# Designing a minibinder against a bacterial heavy metal sensor kinase

The target is a bacterial heavy metal sensor signal transduction histidine kinase, possibly a single domain of it: MQKLTIQWQRLLNDKNQTCPRCSETGETVNTGVLKLKNALAELGIEVELIQKAIDFSVFENNPLQSNSILINGKLLEDWIGGETGKSKCCDVCGDSECRTISFGENTFESIPENLIIKAGLLAAAELIEN

The starting design is a helical minibinder of 65 residues: SLSSDLRKYIKDFLKLVAEFDDQDEFVELLRLAIRMRRGGNSSESRRRLMREALKLLKKKLRRRS

Predicted complex (target, then binder):
């Protein structure tokens, strides 16, 4: 069975807190991955979700590492043809800016479920070809 | 396991479904997957199902443009 690995990485401080945009992305990741699991299992593709935490010192050095999604090692933005950006973040992140995704004419601070599904389907298509 | 021809059809189907952002196209993916599992061992019947599904999705995509 071929494997589609989805890694969602986000900042968690020592109080196990993250910003609202990461919390919203966590919800859409869980629902989107479940839908991908159900659909792609019928095609012989196992979907695995890896949730990875980074601490504040890692975040401070590269804030764009937070709220990132990799699918088989490639950024979600790169799968769908979007772009990584940044915007003012929440109190948990201090003065740092946080990741956004631009796709089409829209910019997203939290990653919507439909973009997770879109990227997953494109990654699955590449996986099946190989 | 899947033949190389069937894999190509599945690949094209997944890419086409990814062009749509709504729930109806994802349901068509699920429907196709179920049919492929239930269609017996014939690669020919699975290829026919994929061709029909691609035709319907391409028609639906044209209506959106």
């Amino acid at each position: 069975m071929q494997k589609l690995t989805i890694q969602w990485q986000r900042l968690l401080n020592d109080k196990n807190q993250t910003c609202p945009r990461c919390s919203e992305t966590g919800e859409t990741v869980n629902t989107g991955v479940l839908k991908l699991k159900n659909a792609l299992a019928e095609l012989g593709i196992e979907v695995e979700l890896i949730q990875k935490a980074i601490d504040f010192s890692v975040f401070e050095n590269n804030p764009l590492q937070s709220n990132s999604i990799l699918i088989n090692g490639k950024l979600l933005e790169d799968w769908i043809g979007g772009e990584t950006g940044k915007s003012k973040c929440c109190d948990v992140c201090g003065d740092s800016e946080c990741r956004t995704i631009s796709f089409g004419e829209n910019t997203f601070e939290s990653i919507p479920e439909n973009l997770i599904i879109k990227a997953g389907l494109l990654a699955a298509a590449e996986l099946i070809e190989n | 396991s899947l033949s190389s021809d069937l894999r190509k059809y599945i690949k094209d189907f997944l890419k086409l479904v990814a062009e749509f952002d709504d729930q109806d196209e994802f349901v068509e993916l699920l429907r196709l997957a179920i049919r492929m599992r239930r269609g017996g061992n014939s690669s020919e019947s699975r290829r026919r199902l994929m061709r029909e599904a691609l035709k319907l999705l391409k028609k639906k995509l044209r209506r959106r443009s």

The site is helical. One stretch of the target contributes Lys35, Ala39, Leu40, Glu42 and Leu43, and another runs from Glu113 to Ile128, with polar residues bordering the nonpolar Ile117, Leu121, Leu122, Ala124 and Ala125. The binder covers this surface with its first two helices.

All structures and binding effects here are computed, and none is an experimental finding. Each trial makes replacements in the incumbent, the best design so far, and is compared with it.

## Trial 1: K15R, Q23V and F26Q

In the binder's first helix, Lys15 rests on target Ala125. In its second, Gln23 has no steady partner, while Phe26 lies against target Lys35, Ala39, Ile117 and Leu121. Predicted binding after K15R, Q23V and F26Q: improved. All three are carried forward.

Arg15 keeps Ala125 and adds a salt bridge to target Glu129. Val23 settles against target Lys35, Glu113, Asn114 and Ile117, while Gln26 retains only Ile117. Binder Asp21, Val27 and Leu30 gain contacts with target Asn114, Lys35 and Leu121, respectively. Losing the bulky ring may let the helix sit closer, but no single replacement can be credited.

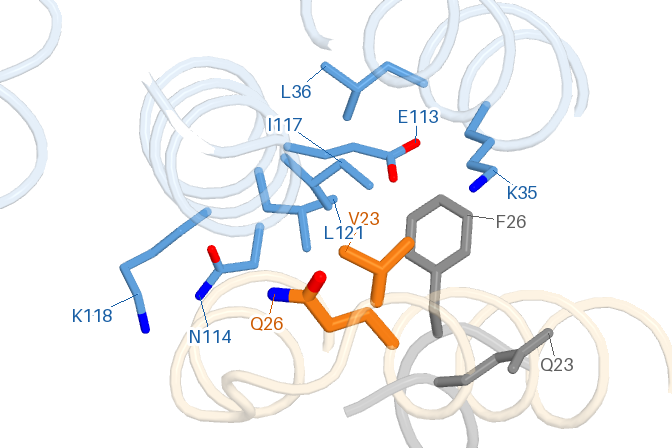
F26Q and Q23V near target Lys35, Glu113, Asn114, Ile117 and Leu121, with old side chains in gray, new ones in orange and target residues in blue. Here and below, any dashes link polar atoms that lie close in one sampled model; the text counts only contacts that most of the models share.

## Trial 2: R37M

Binder Arg37, in the second helix, paired with target Glu42 at the start but has no steady contact in the incumbent. With R37M, affinity is expected to increase, and the replacement stays.

Met37 leans on target Leu43, while binder Ile10 loses touch with target Ile128. A flexible nonpolar side chain probably suits the leucine better than an unpaired charge does.

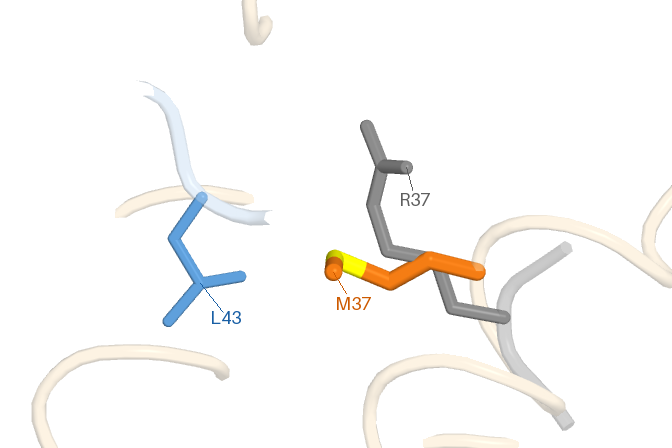
R37M beside target Leu43.

## Trial 3: R47E

Binder Arg47 sits in the third helix and does not engage the target. The R47E variant is set against the incumbent, and its predicted binding is indistinguishable. The incumbent stands.

Glu47 finds no partner either, so the charge reversal is presumably too remote to matter.

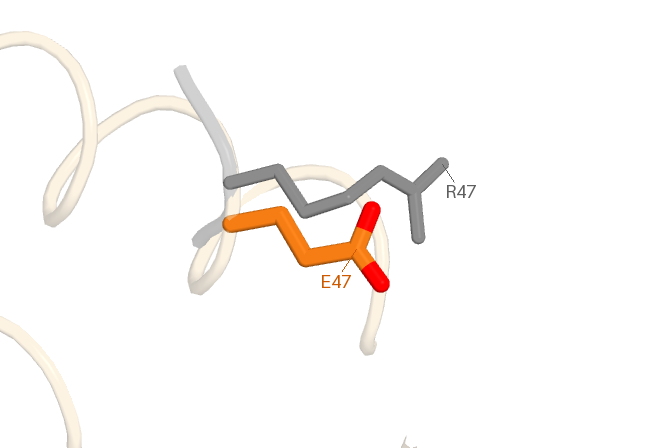
R47E, with no target residue near enough to draw.

## Trial 4: D21N

Binder Asp21, in the loop between the first two helices, makes a backbone hydrogen bond to target Asn114 and a salt bridge with target Lys118. Predicted binding after D21N: essentially unchanged. Asp21 remains.

Asn21 preserves the backbone bond and meets Lys118 with a hydrogen bond. A neutral acceptor apparently serves this lysine about as well as a charged one.

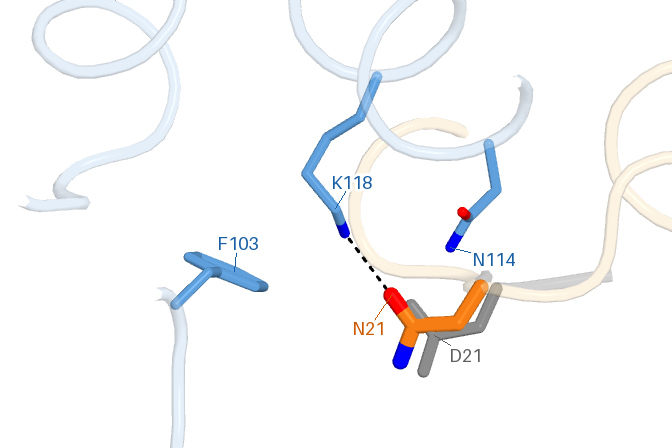
D21N near target Phe103, Asn114 and Lys118.

## Trial 5: A18L

Binder Ala18, late in the first helix, nestles against target Lys118, Leu121 and Leu122 and makes a backbone hydrogen bond to Lys118. With A18L, affinity is expected to fall sharply, and the variant is dropped.

The model cannot place this variant reliably on the target, so its contacts are unknown. The likely explanation is crowding: where a methyl group already fits closely, leucine would push the helix away.

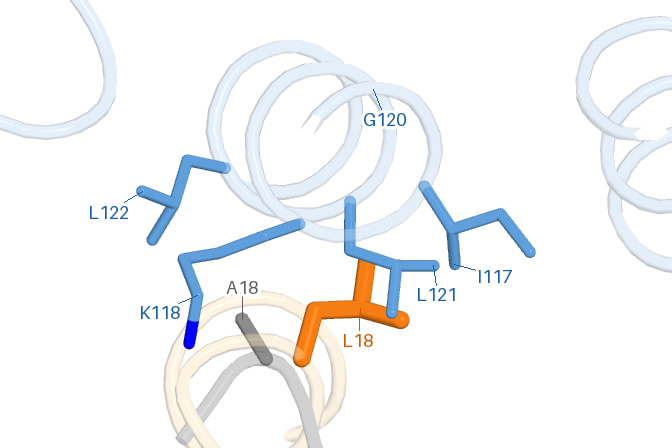
A18L laid onto the incumbent's pose, near target Ile117, Lys118, Gly120, Leu121 and Leu122.

## Trial 6: M36V

Binder Met36 lies in the second helix without a steady target contact. Set against the incumbent, the M36V variant shows superior predicted binding and takes its place.

Val36 does not reach the target either, although binder Leu14 now touches target Leu40. A shift in how the binder's helices pack is possible, but the contacts offer no direct explanation.

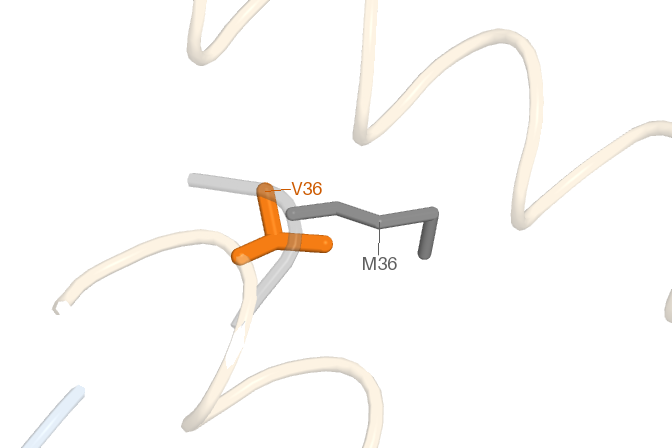
M36V, with no target residue within drawing range.

## Trial 7: E19R and I34V

Binder Glu19, at the end of the first helix, only grazes target Lys118. Binder Ile34, in the second, rests on target Ala39 and Glu42. Predicted binding after E19R and I34V: improved. Both join the incumbent.

Arg19 also just grazes Lys118, and Val34 keeps the partners of isoleucine, while binder Leu14 loses contact with target Leu43. These contacts do not account for the gain, and either replacement could be responsible.

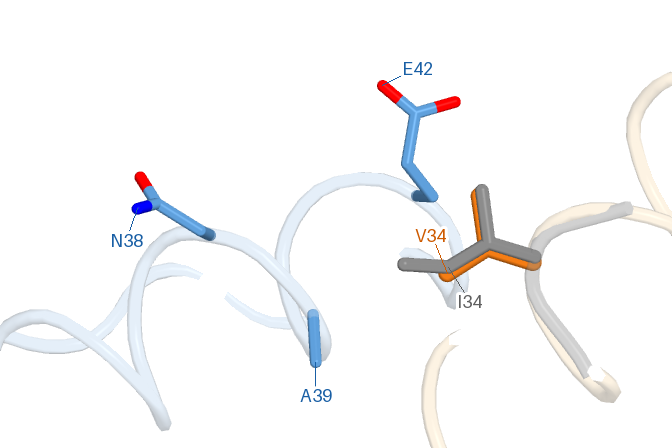
I34V beside target Asn38, Ala39 and Glu42.

## Trial 8: D21N

This replacement recurs in the updated incumbent, whose Asp21 still bonds to target Asn114 through the backbone and pairs with target Lys118. With D21N, modelled affinity stays about level, and Asp21 is retained.

Asn21 again hydrogen-bonds to both partners, supporting the inference that the negative charge is dispensable.

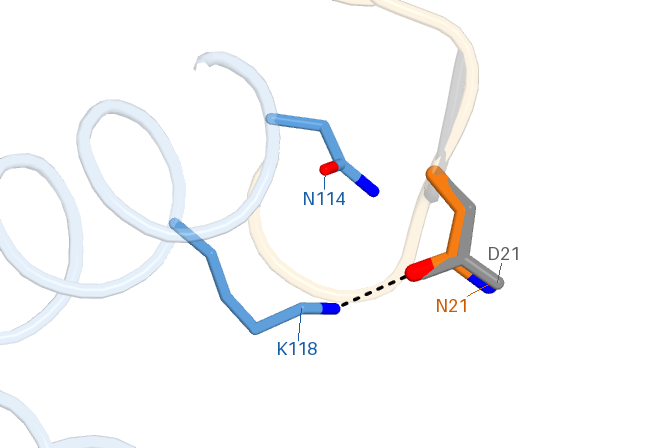
D21N with target Asn114 and Lys118.

## Trial 9: L49M

Binder Leu49, in the third helix, has no lasting contact with the target. Compared with the incumbent, the L49M variant is predicted to bind about equally well, and it is not adopted.

Met49 also stays clear of the target. The salt bridge between binder Arg15 and target Glu129 disappears without evident cost, suggesting that it contributes little.

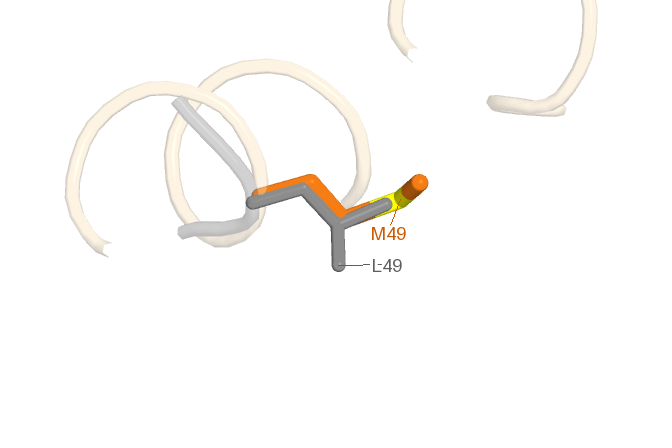
L49M, with no target residue close enough to show.

## Trial 10: V23S

Binder Val23, near the start of the second helix, fits against target Lys35, Glu113, Asn114 and Ile117. Predicted binding after V23S: greatly reduced. Val23 stays.

Ser23 hydrogen-bonds to Glu113 and still touches Ile117, but gives up Lys35 and Asn114. Elsewhere, gains that include a salt bridge from binder Asp24 to target Lys35 accompany lost packing at binder Leu14, Ala18 and Val34. Valine probably fills a hollow lined by Ile117 and the carbon portions of polar side chains, and the new polar bonds do not make up for that fit.

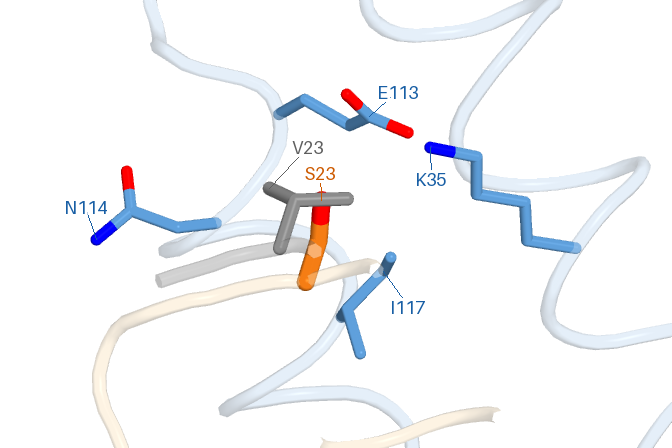
V23S among target Lys35, Glu113, Asn114 and Ile117.

## Trial 11: D5L and F20M

Binder Asp5, early in the first helix, has no steady partner, and Phe20, in the loop, merely brushes target Lys118. With D5L and F20M, affinity is expected to hold roughly steady. Neither is kept.

Leu5 makes no stable contact. Met20 gains a backbone hydrogen bond to Lys118, while binder Gln26 loses target Ile117. These changes may offset each other, or both may be minor.

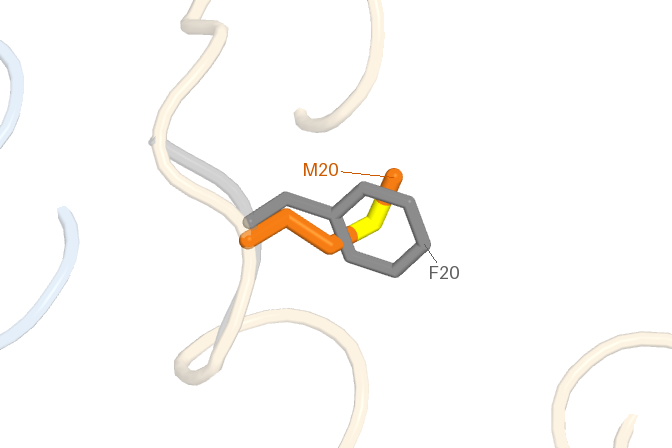
F20M, with no target residue drawn because none is close enough.

## Trial 12: V17A

Binder Val17, in the first helix, presses on target Leu121. The V17A variant is set against the incumbent, and its predicted binding is inferior. Val17 remains.

Ala17 hardly reaches Leu121. Binder Leu14 loses target Leu40, and binder Val34 trades target Ala39 for Leu43. Removing two methyl groups probably leaves a gap over the leucine. Neighboring positions thus seem to need different sizes, with 17 requiring the reach of valine and 18 the compactness of alanine.

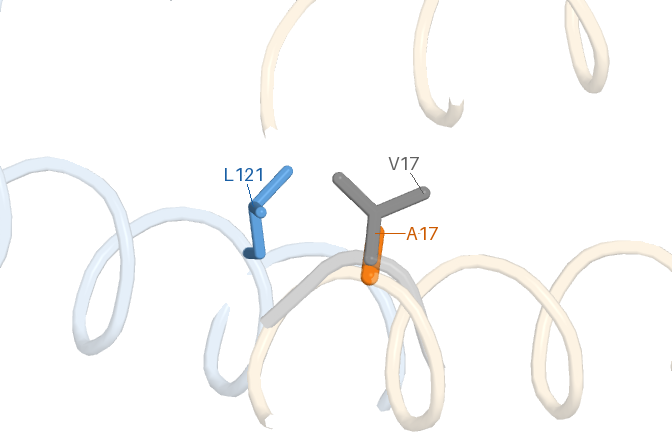
V17A beside target Leu121.

## Trial 13: R7M and I10N

Binder Arg7 and Ile10, a turn apart in the first helix, both rest on target Ile128. Predicted binding after R7M and I10N: greatly reduced. Both are discarded.

Met7 only skims Ile128, as Asn10 does Ile128 and Leu43, and binder Val34 loses target Ala39. A new salt bridge from binder Lys11 to target Glu129 and added packing on Leu43 do not compensate. A polar amide facing nonpolar residues is a plausible cause, but the trial cannot separate the two replacements.

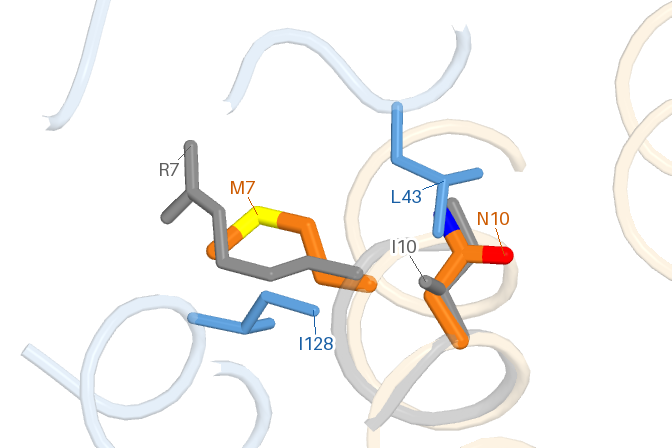
R7M and I10N near target Leu43 and Ile128.

## Trial 14: R7K and F20M

Binder Arg7 lies on target Ile128, and binder Phe20 is in glancing contact with target Lys118. With R7K and F20M, computed affinity stays about the same, and the incumbent stands.

Lys7 maintains the Ile128 contact, presumably through a carbon chain much like arginine's. Met20 only brushes Lys118 this time, and binder Gln26 again loses target Ile117.

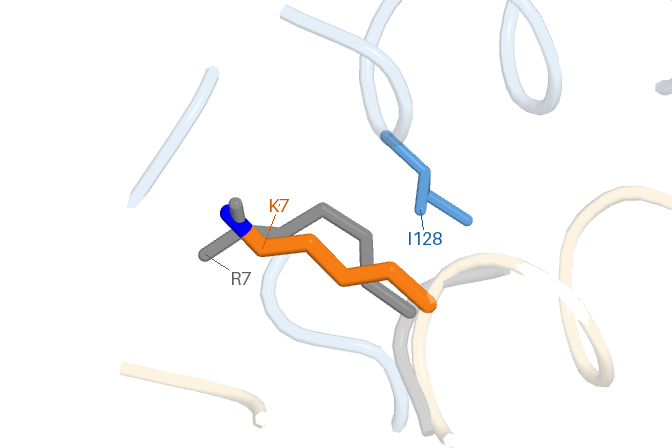
R7K beside target Ile128.

## Trial 15: F13H and D24Q

Neither binder Phe13, in the first helix, nor Asp24, in the second, has a steady target partner. Set against the incumbent, the variant with F13H and D24Q shows superior predicted binding. Both are carried forward.

His13 and Gln24 also lack stable contacts. Binder Phe20 gains a backbone hydrogen bond to target Lys118 and Ala33 meets target Leu43, while Val34 loses target Ala39. The binder may be settling differently, though the effect cannot be assigned to either replacement.

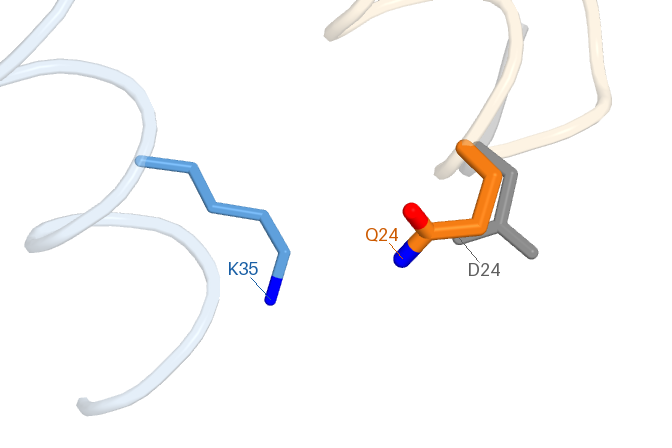
D24Q near target Lys35.

## Trial 16: D12R, D21N and E28R

Binder Asp12 and Glu28, in the first and second helices, do not engage the target, while Asp21 holds target Asn114 and Lys118 as before. Predicted binding after D12R, D21N and E28R: essentially unchanged. None is kept.

Neither arginine finds a partner, and Asn21 again replaces the salt bridge with a hydrogen bond. Binder Lys11 gains a hydrogen bond to the backbone of target Ala125, while Phe20 loses its bond to Lys118. Extra positive charge at these positions appears to offer little.

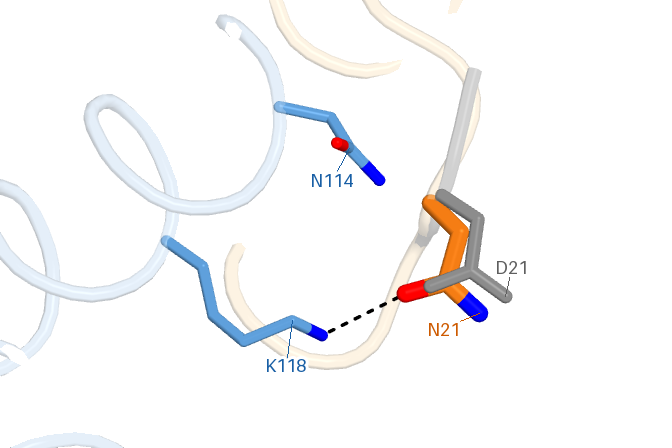
D21N next to target Asn114 and Lys118.

## The final design

The best design overall comes from trial 15 and carries F13H, K15R, E19R, Q23V, D24Q, F26Q, I34V, M36V and R37M. It is predicted to bind far better than the starting design, with a confidently modelled interface.

Its sequence is: SLSSDLRKYIKDHLRLVARFDDVQEQVELLRLAVRVMRGGNSSESRRRLMREALKLLKKKLRRRS

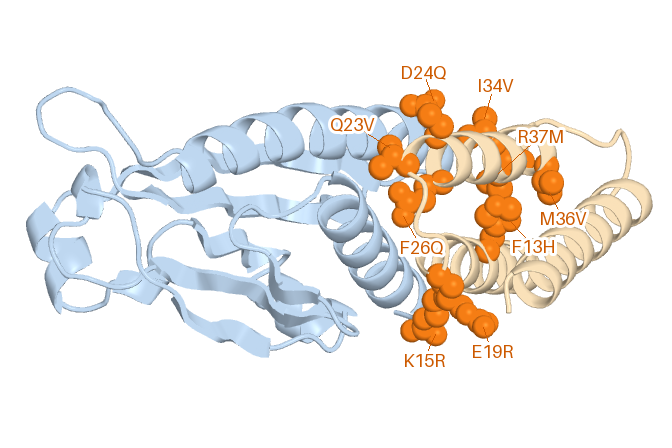
The whole final complex, with the target in pale blue, the binder in pale orange and side chains that differ from the start as orange spheres.

## What this target wants from a binder

The predictions favor closely fitted nonpolar side chains. The clearest cases are binder Val17 on target Leu121, the small Ala18 against Leu121 and Leu122, and Val23 among Lys35, Glu113, Asn114 and Ile117. Binder Leu14 covers target Leu40, Ala124 and Ala125, while Ile10 and a long side chain at position 7, arginine or lysine, cover Ile128. Along the second helix, Gln26, Val27, Leu30, Ala33 and Val34 extend the packing, though none is tested alone. Methionine is favored over arginine at 37, even though its contact with target Leu43 is absent from the final model.

Polar contacts line the edges. The binder's backbone at 18, 20 and 21 bonds to target Lys118 and Asn114, position 21 accepts aspartate or asparagine, and binder Arg38 pairs with target Glu42 in the final model.

The predictions argue against enlarging Ala18, shrinking Val17, trading Val23 for serine, or combining methionine at 7 with asparagine at 10. An added salt bridge does not appear to repay lost packing, and the third-helix replacements tried make little difference.